Rhamnulose-1-phosphate aldolase from Actinobaculum suis, an enzyme of rhamnose breakdown, is the target here, and the binder covers a patch of its surface built from helices, loops and a little strand. The patch is strongly charged, with acidic and basic side chains close together, but greasy residues break through in places. The binder is a nanobody, whose three binding loops supply most of the contacts. The structures are models, and every verdict on binding derives from a score computed on a predicted interface; nothing was measured. Residues are numbered sequentially along each chain shown.

Target sequence: MGAAGARLDHLAAVEAGAGNISVACKKQPEGVEEIFPVVGELELPVAVPELAGWTVFVTGSGCRLREIKDRPKEIVSVVIPDATGRRAVWRRAPQATFTKPTSEFNSHLGVHADQVARRKVEHHVLVHGQPPYLTLLSHLPELSNDKAYNEAIFRWEAETIIQVPTGVKFLPFMIPGGEELGQANIAGLREHTMTIWAKHGLMVRSDISPMDAVDKVEYLEAGATYYYRHRLLGENAGGGLTKEELRGVVTAFNIDTTLV

Starting nanobody: QVQLQESGGGLVQPGGSLRLSCAASGFRFYSVIFRWYRQAPGEEREFVAFIKWFRFRTNYADSVKGRFTISRDNGKNTLYLQMNSLKPEDTAVYFCVASHETTPPSWGQGTQVTVSS

Co-folded model of the target and the binder:
Amino acid sequence: MGAAGARLDHLAAVEAGAGNISVACKKQPEGVEEIFPVVGELELPVAVPELAGWTVFVTGSGCRLREIKDRPKEIVSVVIPDATGRRAVWRRAPQATFTKPTSEFNSHLGVHADQVARRKVEHHVLVHGQPPYLTLLSHLPELSNDKAYNEAIFRWEAETIIQVPTGVKFLPFMIPGGEELGQANIAGLREHTMTIWAKHGLMVRSDISPMDAVDKVEYLEAGATYYYRHRLLGENAGGGLTKEELRGVVTAFNIDTTLV
Amino acid sequence: QVQLQESGGGLVQPGGSLRLSCAASGFRFYSVIFRWYRQAPGEEREFVAFIKWFRFRTNYADSVKGRFTISRDNGKNTLYLQMNSLKPEDTAVYFCVASHETTPPSWGQGTQVTVSS
Repeated sequence: MGAAGARLDHLAAVEAGAGNISVACKKQPEGVEEIFPVVGELELPVAVPELAGWTVFVTGSGCRLREIKDRPKEIVSVVIPDATGRRAVWRRAPQATFTKPTSEFNSHLGVHADQVARRKVEHHVLVHGQPPYLTLLSHLPELSNDKAYNEAIFRWEAETIIQVPTGVKFLPFMIPGGEELGQANIAGLREHTMTIWAKHGLMVRSDISPMDAVDKVEYLEAGATYYYRHRLLGENAGGGLTKEELRGVVTAFNIDTTLV
Repeated sequence: QVQLQESGGGLVQPGGSLRLSCAASGFRFYSVIFRWYRQAPGEEREFVAFIKWFRFRTNYADSVKGRFTISRDNGKNTLYLQMNSLKPEDTAVYFCVASHETTPPSWGQGTQVTVSS
């Protein structure tokens, strides 16, 4: 089973709220050839020579992440880009039910390539998901910018600014799977660990695991949920963390942030 | 700048134990991820363990799980790797590595661990 099996187990632990997942590894985990024996070839949606020879685990198109827990070999495949970064060896389990990687694979590859080149990391994780409250808030015109969106969601849980000190980058609506979204997403994830894809969802990155990436989403989704429910109480309800209270948390934990 | 100083390496017999230390400074406390990597002669670097300093989250490579324990001492800003039931295949230079999610990692100079009869 080996390290590839451990990667699949990690992906299976991230089932709710996630749309697609990829994990880029500089060193190929043991057991990849045993678990993914069906060898083919794939033309990549973007050129990623920075990932040449890397092992990229990625969820398949039309697959639901809740199924990874029970059927990881049916959902996940392995992509190993060649030296040009335009083509790849594509490894699947015999049980695979999909015919291509996620429709967001251009965004996944672009971010992995940029992050490994810029930050020299040897392991990188991306999660795309559509959490309902973060997505709902992205429809609100008054929150359609970095400042307003972050102010709305960081006021409702004291630890969120500790866990996600970069805040989120708000991306205006762009066509799913498109080049414009892919480029904006790469740029947004340079200084932030999460981008909001307006009226669509989000992408979050982690240097350690899919579970760590989802933990960040959960903190922010809780804030979005409280913001929404607080708004239902009416304009005079008041409450939420003040800027002074947030600064107190920032000071107490020595957080490097621009959010306050 | 993050500064890392490993210590505690040495020669040990199979089945023995060692504790590596990494004295660290210049990191942002809650956002830092510390890792141990190792590299045997002629091999590529291999992940060993990580700790997310805030919220004490850890994980291990399968080859060391149950034998190695990563830990920290906040008062001394020190990372530890307790290595038990050592095997000849654990022989390597062990590196302490620190990173924040928006910057490249900082690497220590490494400490040699040799497991030999």

In the starting model, the first loop set the binder's R28 against the target's D256, Y30 against F253 and I33 against I208. In the second loop, F50 also lay on I208, K52 paired with D212, R55 with E159 and R57 with D215, while F54 covered I162, Q163 and F253. In the third loop, E101 formed a salt bridge with K216 and P104 rested on R119. This starting nanobody was the first reference; each design below is compared with the reference of its moment.

## F50H in the second loop

Carrying F50H, the binder was predicted to be stronger than the reference, and it became the new reference. The phenylalanine had packed against the target's I208, and the histidine did the same, so the contacts alone do not explain the gain. One possible reason is that histidine, smaller and more polar but still aromatic, was better suited to a site with charged residues nearby.

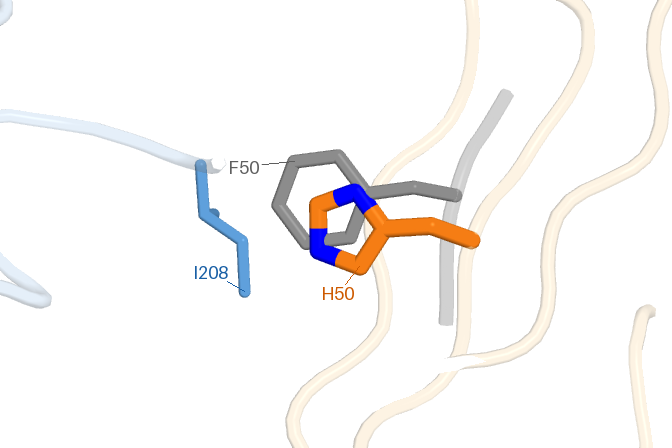
Close-up of F50H beside the target's I208, with the old side chain in gray, the new one in orange and the target in blue. In every panel, a dashed line is a polar contact in that particular model; the text counts only contacts that most of the models share.

## R55G in the second loop

With R55G, predicted binding weakened, and the reference was kept. R55 had formed a salt bridge with the target's E159; glycine, with no side chain, made no steady contact. Nearby, F54 lost its packing on E159, and in the third loop P105 came away from V121. The likeliest reason is the loss of a positive charge facing an acidic residue.

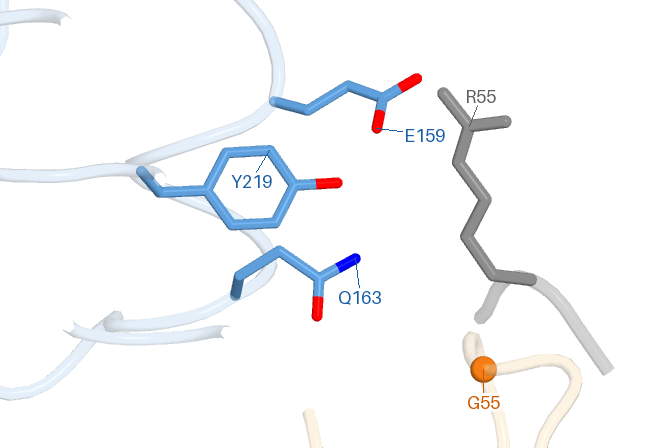
Close-up of R55G, with the target's E159, Q163 and Y219.

## F54M/T103I in the second and third loops

Grafting F54M and T103I onto the reference was predicted to loosen its grip on the target by a large margin, so neither swap was carried forward. F54 had covered E159, I162, Q163 and F253; M54 kept only I162 and F253. Residue 103 merely grazed the target's R119 both before and after. The binder's R55 also exchanged its salt bridge with E159 for one with D215. Methionine lacks the flat aromatic ring of phenylalanine, which may account for the reduced coverage, but this design could not divide the loss between the two swaps.

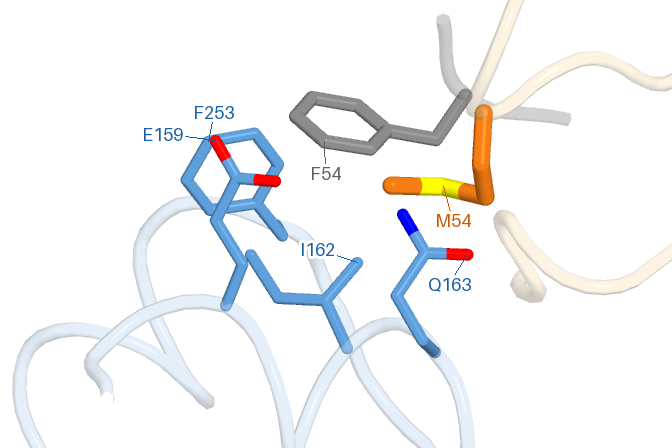
Close-up of F54M from the paired design, with the target's E159, I162, Q163 and F253.

## F54M in the second loop

Carrying F54M alone, the binder was probably weaker than the reference, which again stood. The methionine held I162 and F253 but gave up E159 and Q163, as it had in the pair. R55 lost its salt bridge with E159, and R57 came close to the target's R7, a like charge. The swap was therefore costly by itself, plausibly because an aromatic ring had been lost. The larger drop seen for the pair suggests that T103I did harm too, though its contacts showed no cause.

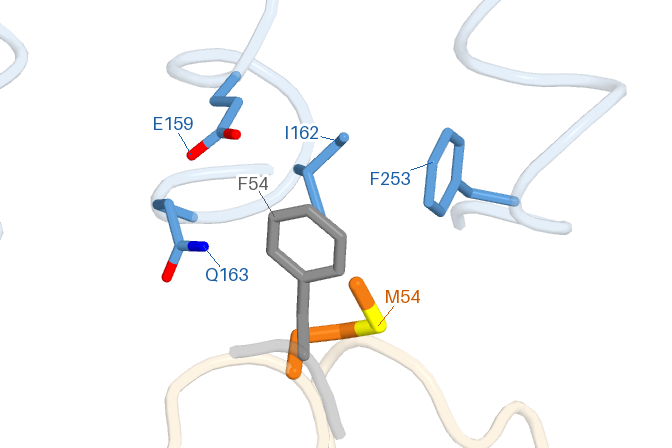
Close-up of F54M as a single swap, with the target's E159, I162, Q163 and F253.

## E101N in the third loop

With E101N, predicted binding weakened greatly, and the reference did not change. E101 had formed a salt bridge with the target's K216 and packed on T193, while its backbone hydrogen-bonded to R119 and R205; it also sat near D212, a like charge. With asparagine in place, the model no longer settled on a trustworthy placement of the binder, so no new contacts can be read. Asparagine is close to glutamate in character but uncharged, and the lost attraction to K216 is a reasonable explanation.

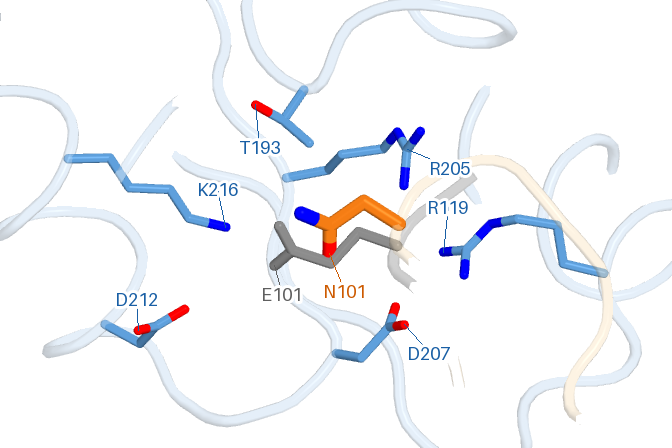
Close-up of E101N, with the target's R119, T193, R205, D207, D212 and K216.

## F29T/F54M/P104N across the three loops

Grafting F29T, F54M and P104N onto the reference was predicted to loosen its grip on the target severely, and all three were dropped. Beforehand, F29 had brushed N254, F54 had covered E159, I162, Q163 and F253, and P104 had rested on R119. Afterwards the binder could not be placed with confidence. Each swap removed some nonpolar surface, which may have undermined the interface as a whole. F54M was already costly alone; the shares of F29T and P104N remain unknown.

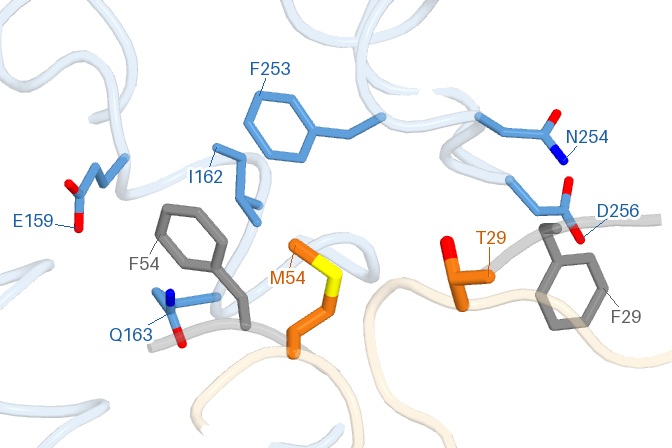
Close-up of F54M and F29T, with the target's E159, I162, Q163, F253, N254 and D256.

## V32Y/F56K/S99D across the three loops

Carrying V32Y, F56K and S99D, the binder was probably stronger than the reference, and the trio was carried forward. V32 and S99 had made no steady contact. Y32 now grazed the target's D256, while D99 formed a salt bridge with R119, although it also lay near the like-charged D207. Position 56 touched nothing steadily before or after. Elsewhere, R28 reached I255, S31 reached P165, and K52 was no longer crowded by K216. E101 gained packing on D207 but lost its packing on T193 and its backbone hydrogen bond to R119. The new salt bridge at position 99 is the most obvious candidate for the gain, but the three swaps were not separated here.

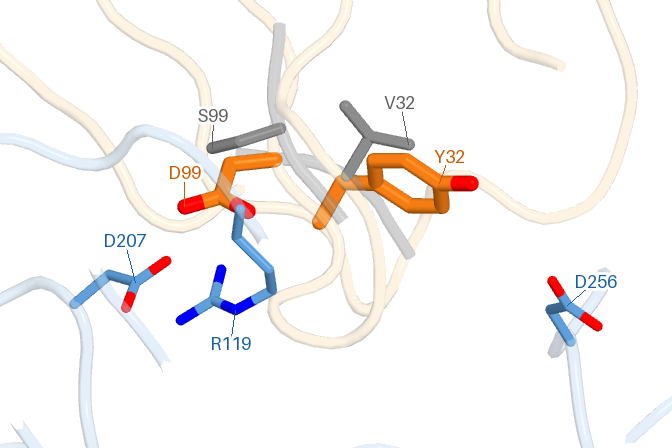
Close-up of S99D and V32Y, with the target's R119, D207 and D256.

## F54Y in the second loop

With F54Y, predicted binding held steady, and the swap was not adopted. The phenylalanine had packed on E159, I162 and F253; the tyrosine kept all three and added Q163, while S31 in the first loop lost P165. Tyrosine preserves the aromatic ring, which probably explains why so little changed.

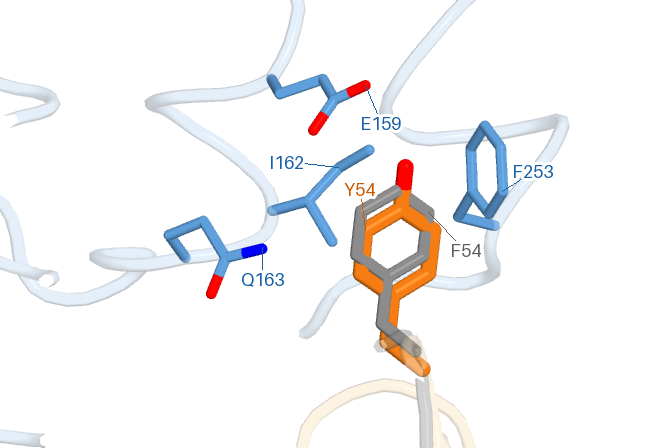
Close-up of F54Y, with the target's E159, I162, Q163 and F253.

## I33T in the first loop

Grafting I33T onto the reference was predicted to leave its grip on the target unchanged, and the reference stayed in place. Both side chains packed on the target's I208. Around them, the binder's R45 gained a salt bridge with E122 and D99 packed on D207, while R28 lost I255 and K52 lost I208. Threonine is smaller and more polar than isoleucine but keeps a methyl group, which may have been enough for this contact.

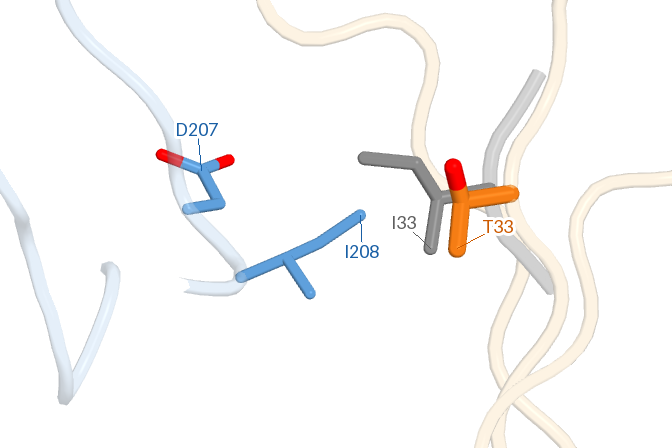
Close-up of I33T, with the target's D207 and I208.

## F54M/D99W in the second and third loops

Carrying F54M and D99W, the binder was predicted to be far weaker than the reference, and neither swap was kept. F54 had packed on E159, I162 and F253, and D99 had held a salt bridge with R119 while sitting near D207. The altered binder had no dependable placement on the target, so its contacts cannot be compared. Tryptophan is bulky and uncharged and cannot replace aspartate's salt bridge, which may have added to the cost already seen for F54M, though the two effects were not isolated.

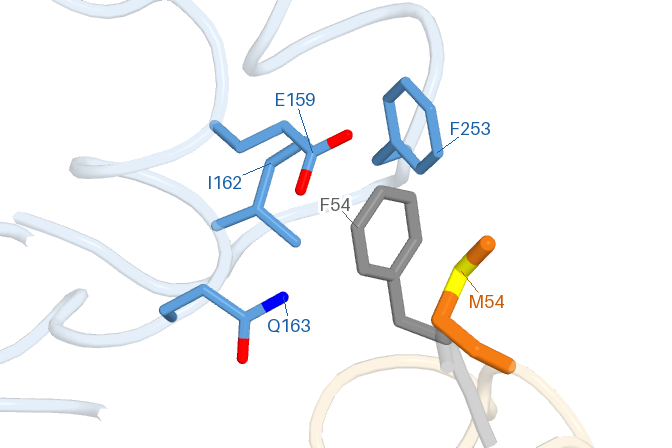
Close-up of F54M from the design that also carried D99W, with the target's E159, I162, Q163 and F253.

## R28K/S31T in the first loop

With R28K and S31T, predicted binding improved, and the pair entered the reference. K28 kept both the packing and the salt bridge that R28 had made with the target's D256, but gave up N254 and I255. S31 had packed on P165; T31 did so too and added I255. D99 also came to pack on D207. Threonine's extra methyl group, set against nonpolar neighbors, offers a plausible reason, although the two swaps were tried only together.

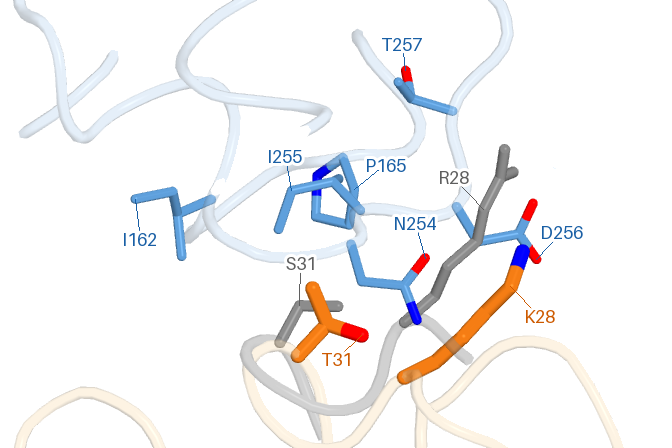
Close-up of R28K and S31T, with the target's I162, P165, N254, I255, D256 and T257.

## P105G in the third loop

Grafting P105G onto the reference was predicted to loosen its grip on the target greatly, and the proline was retained. P105 had packed on the target's V121; G105 touched nothing steadily, and the whole binder moved to a different placement. There, R35 traded a hydrogen bond to the backbone of D207 for a salt bridge with the same residue, and R55 packed on and hydrogen-bonded to Y219. T31 lost P165, and D99 lost its packing on D207. Glycine has no side chain to cover V121, and losing that nonpolar contact may have helped unseat the binder.

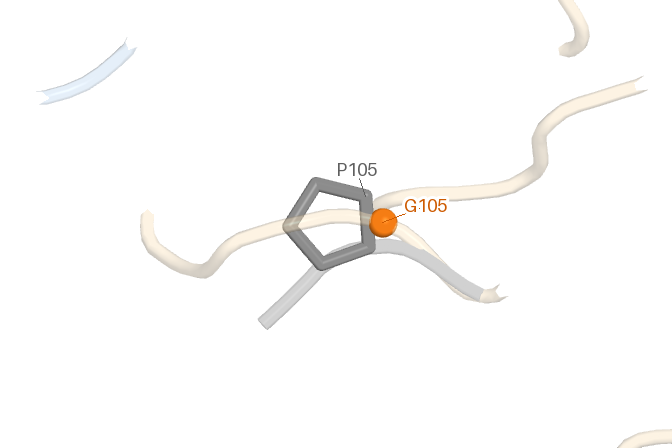
Close-up of P105G, with the old binder laid onto the new pose and no target residue near enough to be drawn.

## Y30R/R35Q/D99E in the first and third loops

Carrying Y30R, R35Q and D99E, the binder was probably no different from the reference in strength, and the reference was left as it stood. Y30 had packed on the target's F253, whereas R30 only skimmed A252 and F253. R35 had hydrogen-bonded to the backbone of D207; Q35 made no steady contact. E99 kept everything D99 had: the salt bridge with R119 and the packing on D207, despite the like charge. K28 lost D256 and T31 lost P165, but E43 and E46 in the binder's framework formed salt bridges with K27, against which E44 packed. These new attractions may have offset the losses.

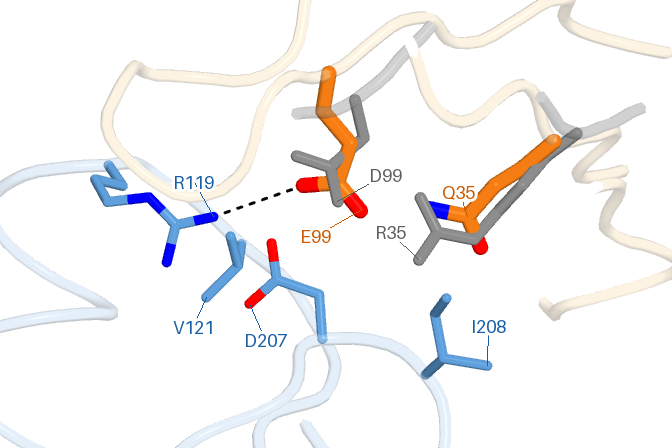
Close-up of D99E and R35Q, with the target's R119, V121, D207 and I208.

## F54Y/R55K/D99N in the second and third loops

With F54Y, R55K and D99N, predicted binding weakened, and none of the three was taken up. Y54 still packed on I162 and F253 and now hydrogen-bonded to E159, and K55 preserved the salt bridge R55 had made with E159. N99, however, replaced the salt bridge with R119 by a hydrogen bond to D207. Elsewhere, E46 paired with K27 and the backbone of E101 bonded to R119, but K52 came near K216, T31 lost P165, R35 lost the backbone of D207 and E101 lost its packing there. The missing negative charge at position 99 is the likeliest reason, though the trio does not prove it.

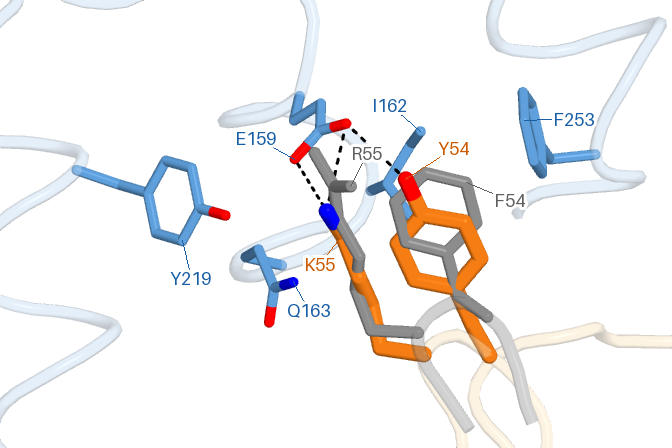
Close-up of F54Y and R55K, with the target's E159, I162, Q163, Y219 and F253.

## D99G in the third loop

Grafting D99G onto the reference was predicted to loosen its grip on the target, and D99 was kept. The aspartate had held a salt bridge with R119 and packed on D207; the glycine made no steady contact. E46 gained a salt bridge with K27, E44 packed on K27, and the backbone of E101 bonded to R119, but K28 lost D256 and R35 lost the backbone of D207. As a single swap, this tied the loss to position 99, where the absence of a charge facing R119 is the simplest explanation.

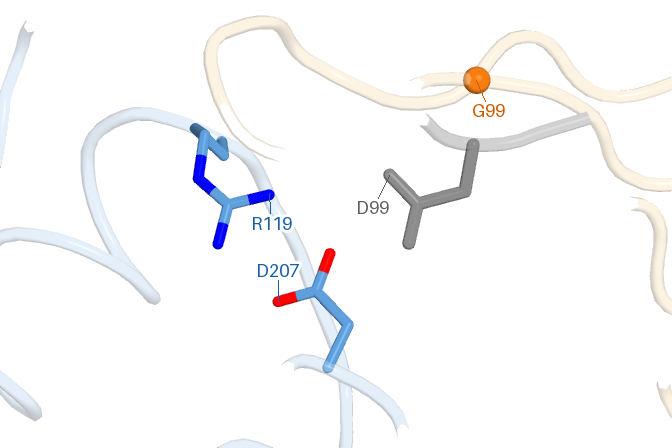
Close-up of D99G, with the target's R119 and D207.

## The final design

The best design overall was the reference built up from F50H, then V32Y/F56K/S99D, then R28K/S31T. It was predicted to bind far better than the starting nanobody, through an interface modelled with moderate confidence.

Final nanobody: QVQLQESGGGLVQPGGSLRLSCAASGFKFYTYIFRWYRQAPGEEREFVAHIKWFRKRTNYADSVKGRFTISRDNGKNTLYLQMNSLKPEDTAVYFCVADHETTPPSWGQGTQVTVSS

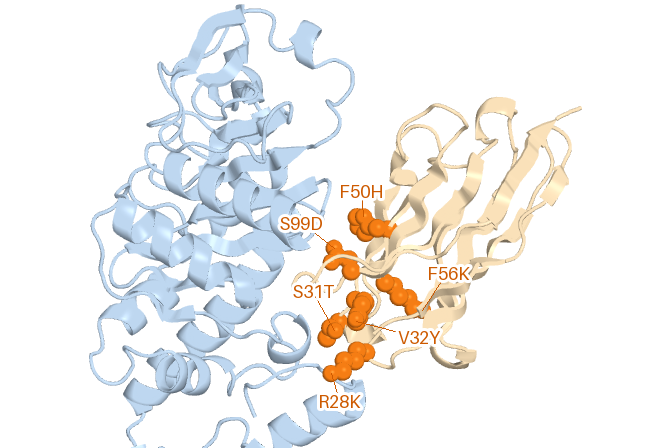
The whole final complex, with the target in pale blue, the binder in pale orange and the side chains that differ from the start as orange spheres.

## What this surface asks of a binder

The predictions favored matching the target's charges. Position 99 called for an acidic side chain facing R119: glycine was costly alone, asparagine and tryptophan appeared only in groups that lost, and glutamate was tolerated within a group. E101, facing K216, did not tolerate asparagine. Position 55 needed a basic side chain for E159; lysine kept that salt bridge, but only in a group that weakened. Position 28 also suited a basic residue, facing D256. K52 and R57, paired with D212 and D215, were never varied.

Between the charges, the surface favored well-placed nonpolar contact. Position 54 needed an aromatic ring over I162 and F253, with phenylalanine and tyrosine about equal and methionine poorer. P105 mattered over V121. At I208, histidine was preferred to phenylalanine at position 50, while isoleucine and threonine served equally at position 33. Threonine at 31 looked helpful beside P165 and I255, but was tested only with R28K.

The changes to avoid, on these predictions, are glycine at 55, 99 or 105, loss of charge at 99 or 101, and methionine at 54. The evidence on positions 29, 30, 32, 35, 56, 103 and 104 comes only from combined swaps and remains open.